Substitutions in a nanobody against an SCP domain-containing protein

The target was an SCP domain-containing protein from Actinomycetota: MVLTAPQAVALKAPAEYAQQAVTSTNLQRSDNGLRTLADDKCLARAAVRQAKAMAAREEMFHQDIYAVLRKCRLREAGENVAYGFDTGASVVADGWMNSPEHRANILRSSYNRVGIGAVQAADGTWYAAQVFGRR

The starting nanobody, numbered sequentially like the target, was: QVQLVESGGGLVQAGGSLRLSCAASGFTLRPIATHWYRQAPGKEREWVAAIRSETGETHYADSVKGRFTISRDNAKNTVYLQMNSLKPEDTAVYYCNVTTWITPSSVRAYWGQGTQVTVSS

The predicted pose of the binder on its target:
Amino acid sequence: MVLTAPQAVALKAPAEYAQQAVTSTNLQRSDNGLRTLADDKCLARAAVRQAKAMAAREEMFHQDIYAVLRKCRLREAGENVAYGFDTGASVVADGWMNSPEHRANILRSSYNRVGIGAVQAADGTWYAAQVFGRR
Amino acid sequence: QVQLVESGGGLVQAGGSLRLSCAASGFTLRPIATHWYRQAPGKEREWVAAIRSETGETHYADSVKGRFTISRDNAKNTVYLQMNSLKPEDTAVYYCNVTTWITPSSVRAYWGQGTQVTVSS
Repeated sequence: MVLTAPQAVALKAPAEYAQQAVTSTNLQRSDNGLRTLADDKCLARAAVRQAKAMAAREEMFHQDIYAVLRKCRLREAGENVAYGFDTGASVVADGWMNSPEHRANILRSSYNRVGIGAVQAADGTWYAAQVFGRR
Repeated sequence: QVQLVESGGGLVQAGGSLRLSCAASGFTLRPIATHWYRQAPGKEREWVAAIRSETGETHYADSVKGRFTISRDNAKNTVYLQMNSLKPEDTAVYYCNVTTWITPSSVRAYWGQGTQVTVSS
């Protein structure tokens, strides 16, 4: 496998970015008196697919969250998306938590599951999706 | 506060017909899809039919294809299940399940309390 210099430079592995975001999400929830969310494989796959789609189109948009609810067999589902934050901690703490609608998703007490995915586009911009659920 | 109320159940002879209704009450929802499920005593809940609210696209379980029709009246915020050529194995409690937007970025599924359908031979 051959690594090219632009993709090797400044990379945080997508998995490391996503893990930082899960950890930061649960820190925000704990700081607000809420239980932590379990990392959910079905939601993580949906989040990765969404981050890939946004990076490929260079556009922020939501996936079909109803399809996620059905596929992952959830009673509730929700989604936050973002671009332009260089770390998983910053996309949560500096991004989503400073936006009322996104913050409300993070702090929704009825959720018990989370999955996060992130992809760095060719120009170095990170696209991230954070998908919530209640099983 | 959203409530779903099924109605139209009852006792019917084999070969007969019934029309079930699933009406939403409370504040107006932005529904995405409605499903009908049924559960016979001692059995697992099984999926019967679905309709997408925006497109009207419908889907059916093989056991009811050609006999049951799901439809929606958007003005009344009501979904119907027309059940024809009923058989004793259609006997069950029928539940509607509605998924709706609760914010621009989140969805929730709601269940009704069910309506009994009994098909006698």

Every structure and every effect on binding described here came from computation, not experiment.

The first trial combined I102→V and R108→Y in the binder's CDR3 loop. It seemed from the prediction that this variant bound far less strongly than the starting nanobody, which remained the working design. Binder I102 had only grazed the target, whereas binder R108 had formed a salt bridge with target E76, despite lying near target R108 and R134. The variant could not be placed reliably. Loss of the charge pair was a plausible cause, but neither substitution was tested alone.

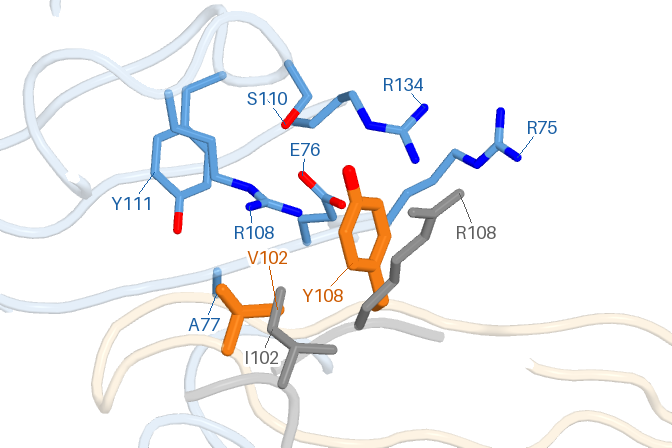
I102→V and R108→Y are overlaid on the earlier pose near target E76, R108 and R134, with old side chains gray, new ones orange and target residues blue. Here and below, any dashes link polar atoms that lie close in one sampled model; a bond that most other predictions lack is treated as absent in the text.

Carrying T99→L in CDR3, the binder was predicted to attach far less firmly. Threonine had rested against target Y66, and with leucine no dependable binding arrangement emerged. The larger side chain may have lacked room beside the aromatic ring.

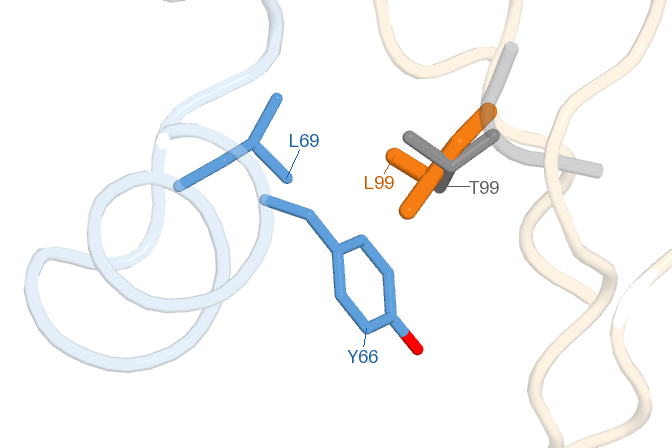
T99→L is shown with target Y66 and L69.

Next came I32→M in CDR1, with binding computed to be much looser. Isoleucine had lain against target Y66, and the methionine variant found no convincing position. Methionine is also hydrophobic, but its flexible, unbranched chain presumably reproduced the fit poorly.

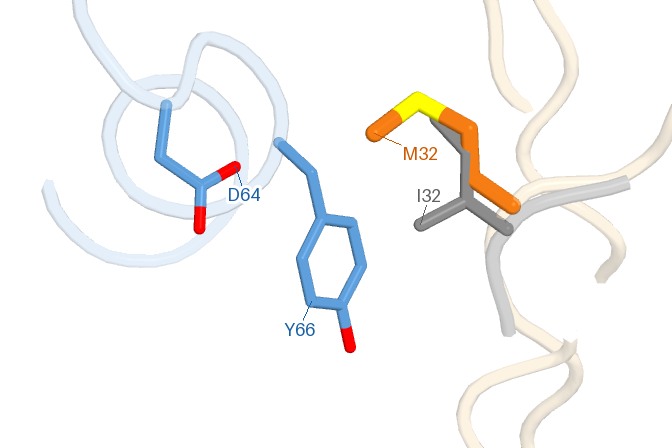
I32→M is shown with target D64 and Y66.

The S106→T variant, altered in CDR3, appeared in the model to bind about as strongly as the working design and was not kept. Serine had brushed target A77, G78, N105 and Y111. Threonine packed against target R108 and Y111 and hydrogen-bonded to the latter, but binder S105 lost its backbone hydrogen bond to target E79. Gains and losses may have cancelled.

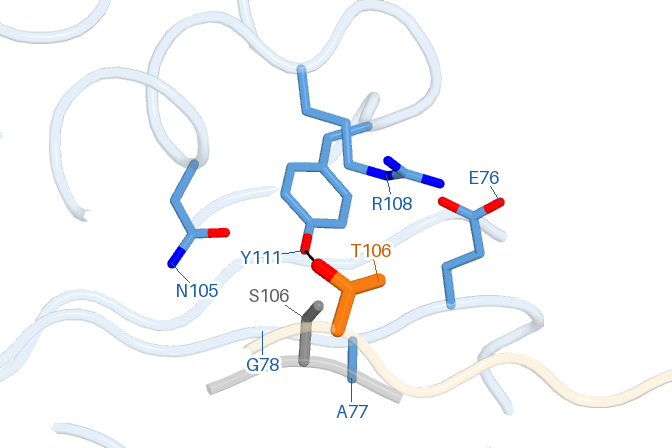
S106→T is shown with target N105, R108 and Y111.

With I102→L in CDR3, the binder was expected to hold more firmly, and this became the working design. Isoleucine had made marginal contact with target E76 and R108, and its isomer leucine only skimmed target R108. These contacts did not explain the gain.

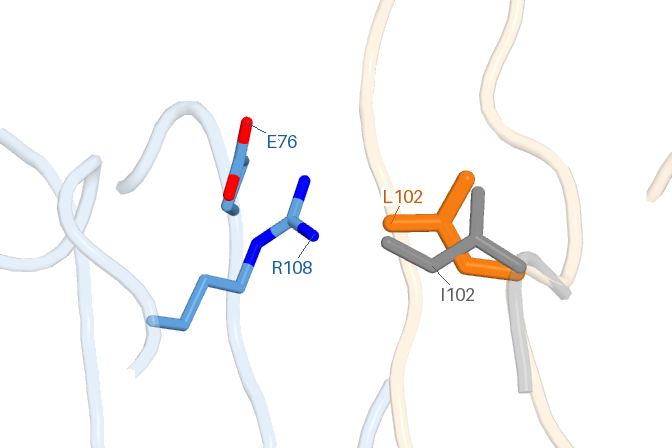
I102→L is shown with target E76 and R108.

For S106→F, the prediction was looser binding than the working design. Where serine had made only light contact, the ring pressed against target E76, R108 and Y111. The added contact may have come at the cost of crowding, or of shielding charged groups from water.

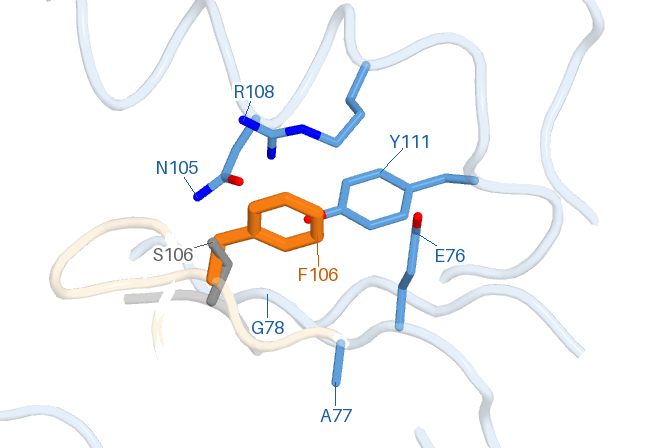
S106→F is shown with target E76, R108 and Y111.

The CDR3 variant S105→T seemed, by computation, to bind about as strongly as the working design, and serine was retained. Both residues made a backbone hydrogen bond with target E79 and a further hydrogen bond to target N105. Threonine, with its extra methyl group, also leaned on target H62, to no evident benefit.

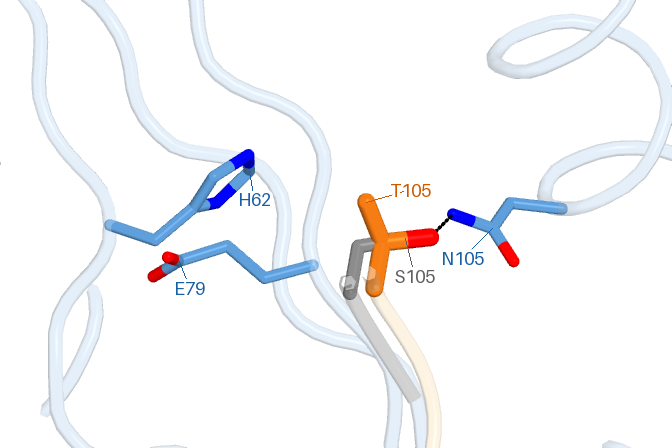
S105→T is shown with target H62, E79 and N105.

Bearing both T99→K and W101→F in CDR3, the binder was predicted to attach much less firmly. The threonine had contacted target Y66 and the tryptophan target I65, and no trustworthy complex was obtained without them. A long, charged lysine beside the tyrosine, a smaller ring over the isoleucine, or both could have been responsible.

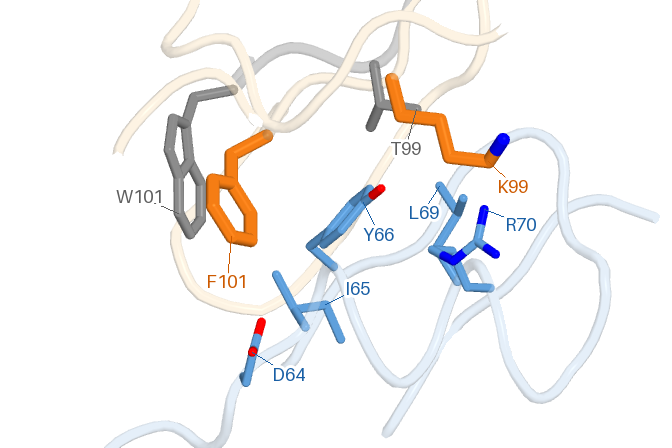
T99→K and W101→F are overlaid on the earlier pose near target I65, Y66 and L69.

The next trial made T99→G, and the computed binding was tighter, so glycine joined L102 in the working design. Unlike threonine, it scarcely touched target Y66. Binder V107 now packed against that tyrosine, while binder R52 ceased to. Removing the side chain may have let the ring settle closer to CDR3, consistent with the poor result for leucine here.

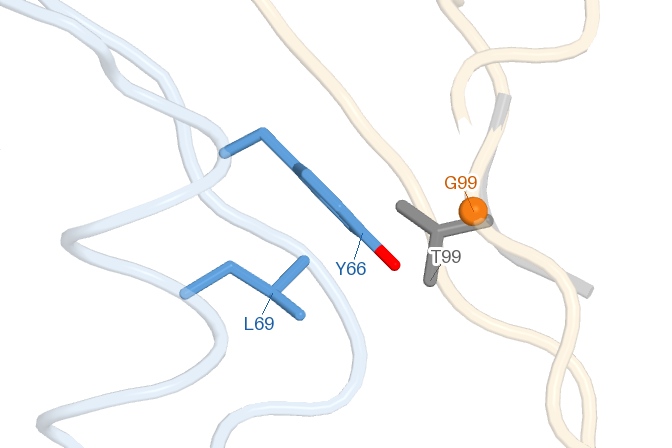
T99→G is shown with target Y66 and L69.

A variant pairing L29→R in CDR1 with T100→S in CDR3 appeared in the model to bind less strongly than the working design and was set aside. Neither position made lasting contact with the target before or after. An indirect effect on loop shape was possible, but the contacts offered no explanation.

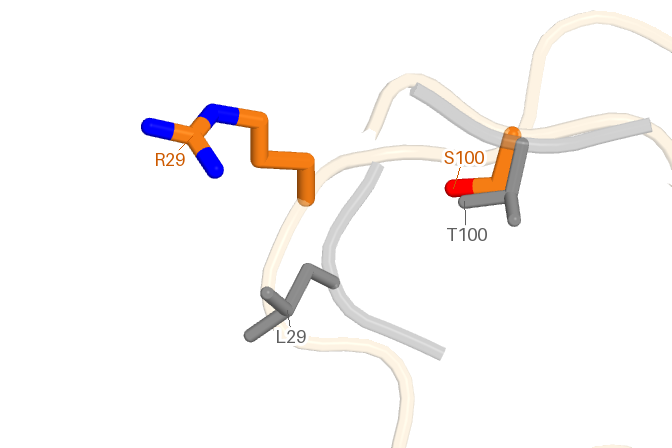
L29→R and T100→S are shown with no target residue near enough to draw.

Carrying G99→R, the binder was expected to hold far less firmly. Glycine had sat at the edge of target Y66, and the arginine variant could not be positioned with confidence. As with leucine and lysine, a large side chain probably did not fit here.

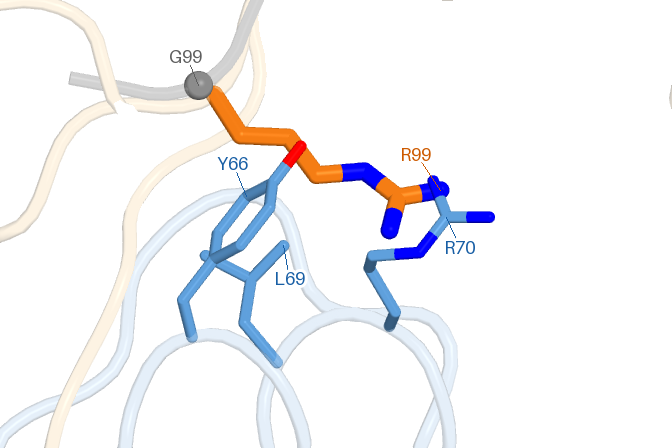
G99→R is overlaid on the earlier pose near target Y66, L69 and R70.

For S106→I, the modelled binding was far looser than that of the working design. Isoleucine exchanged serine's light contacts for packing against target N105. Since threonine had been tolerated and phenylalanine had not, this largely polar patch seemed to prefer a small side chain with a hydroxyl group.

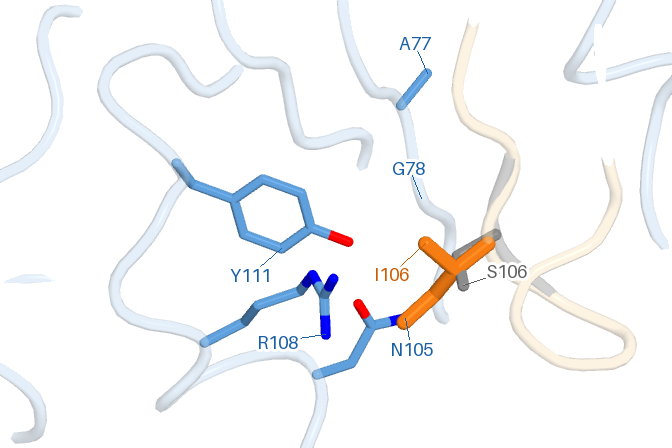
S106→I is shown with target N105, R108 and Y111.

The I32→L variant seemed from the prediction to bind far less strongly than the working design. Isoleucine had packed against target Y66, while leucine, of the same size but branched one carbon farther out, gave no reliable complex. Shape apparently mattered here beyond hydrophobicity.

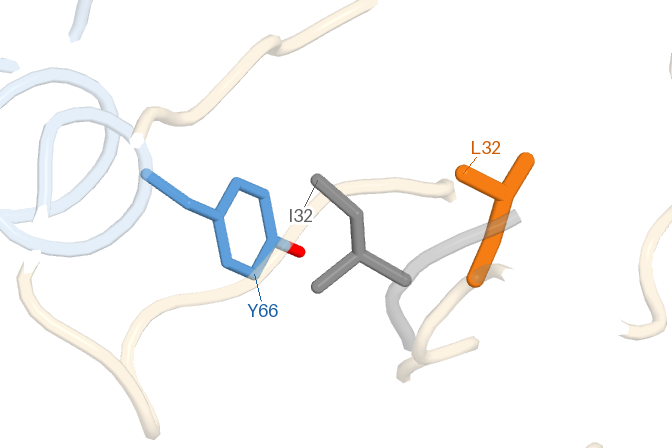
I32→L is overlaid on the earlier pose beside target Y66.

With R52→M in CDR2 and N97→S in CDR3, the binder was predicted to attach more firmly, and both entered the working design. Both old residues had grazed target Y66, the asparagine also reaching target R70, and neither replacement kept a steady contact. The backbone of binder G99 gained a hydrogen bond to target Y66. Meanwhile binder A33 lost its packing on that ring, binder H35 lost hydrogen bonds to target Y66 and R70, and binder R45 came near the like-charged target R73. The tyrosine may have found a better partner in the backbone, though neither substitution could be credited alone.

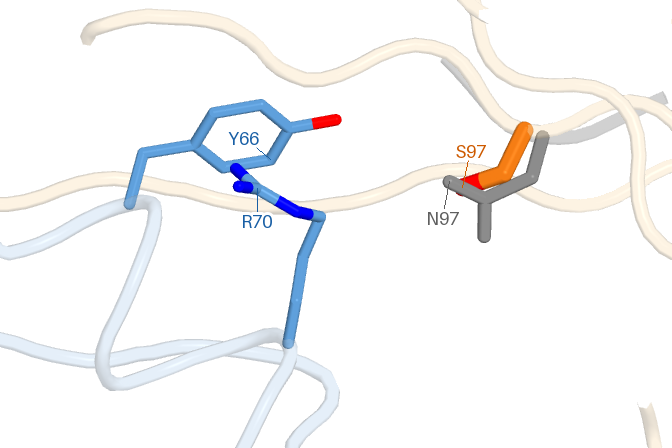
N97→S is shown with target Y66 and R70.

Then came I32→F, for which binding was computed to be far looser, and isoleucine stayed. Its contact with target Y66 gave way to no credible binding arrangement. Together with methionine and leucine, the aromatic replacement suggested that this site depended on isoleucine's particular shape.

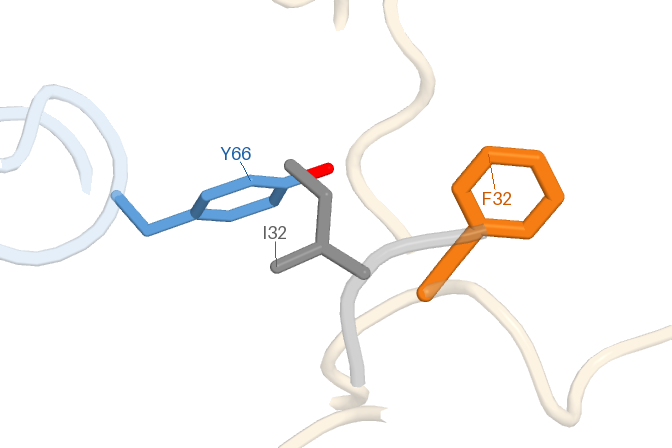
I32→F is shown with target Y66.

The best design carried R52→M, N97→S, T99→G and I102→L, and was predicted to bind far more strongly than the starting nanobody. Its sequence was: QVQLVESGGGLVQAGGSLRLSCAASGFTLRPIATHWYRQAPGKEREWVAAIMSETGETHYADSVKGRFTISRDNAKNTVYLQMNSLKPEDTAVYYCSVGTWLTPSSVRAYWGQGTQVTVSS

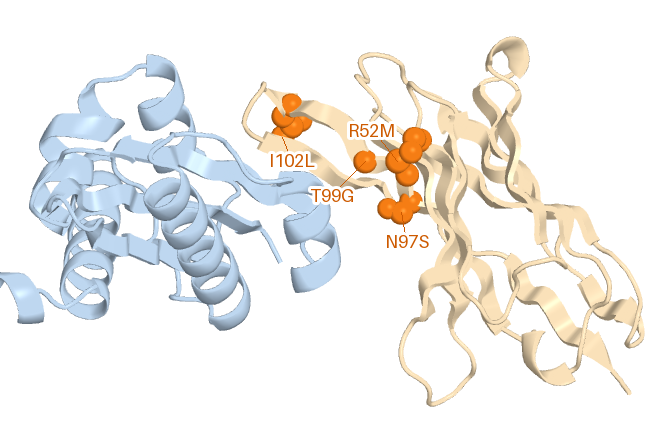
The final complex is shown with the target pale blue, the binder pale orange and the side chains that differ from the start as orange spheres.

Overall, the predictions favored a binder that engaged both a helix and a strand of the target. On the helix, target Y66 was surrounded by binder I32, H35 and V107 and hydrogen-bonded to the backbone of G99, while hydrophobic binder W101, V107 and A109 covered target I65 and L69. Along the strand, binder S105, V107 and A109 paired backbone to backbone with target E79, A77 and R75, respectively. Salt bridges joined binder R108 to target E76 and binder framework residue E44 to target R73.

In the binder, the predictions favored isoleucine at 32, glycine at 99, leucine at 102, serine or threonine at 105 and 106, and methionine at 52 together with serine at 97. They supported keeping tryptophan at 101 and arginine at 108, although each was changed only alongside another residue. They disfavored large side chains at 99, bulky hydrophobic ones at 106, and even close relatives of isoleucine at 32.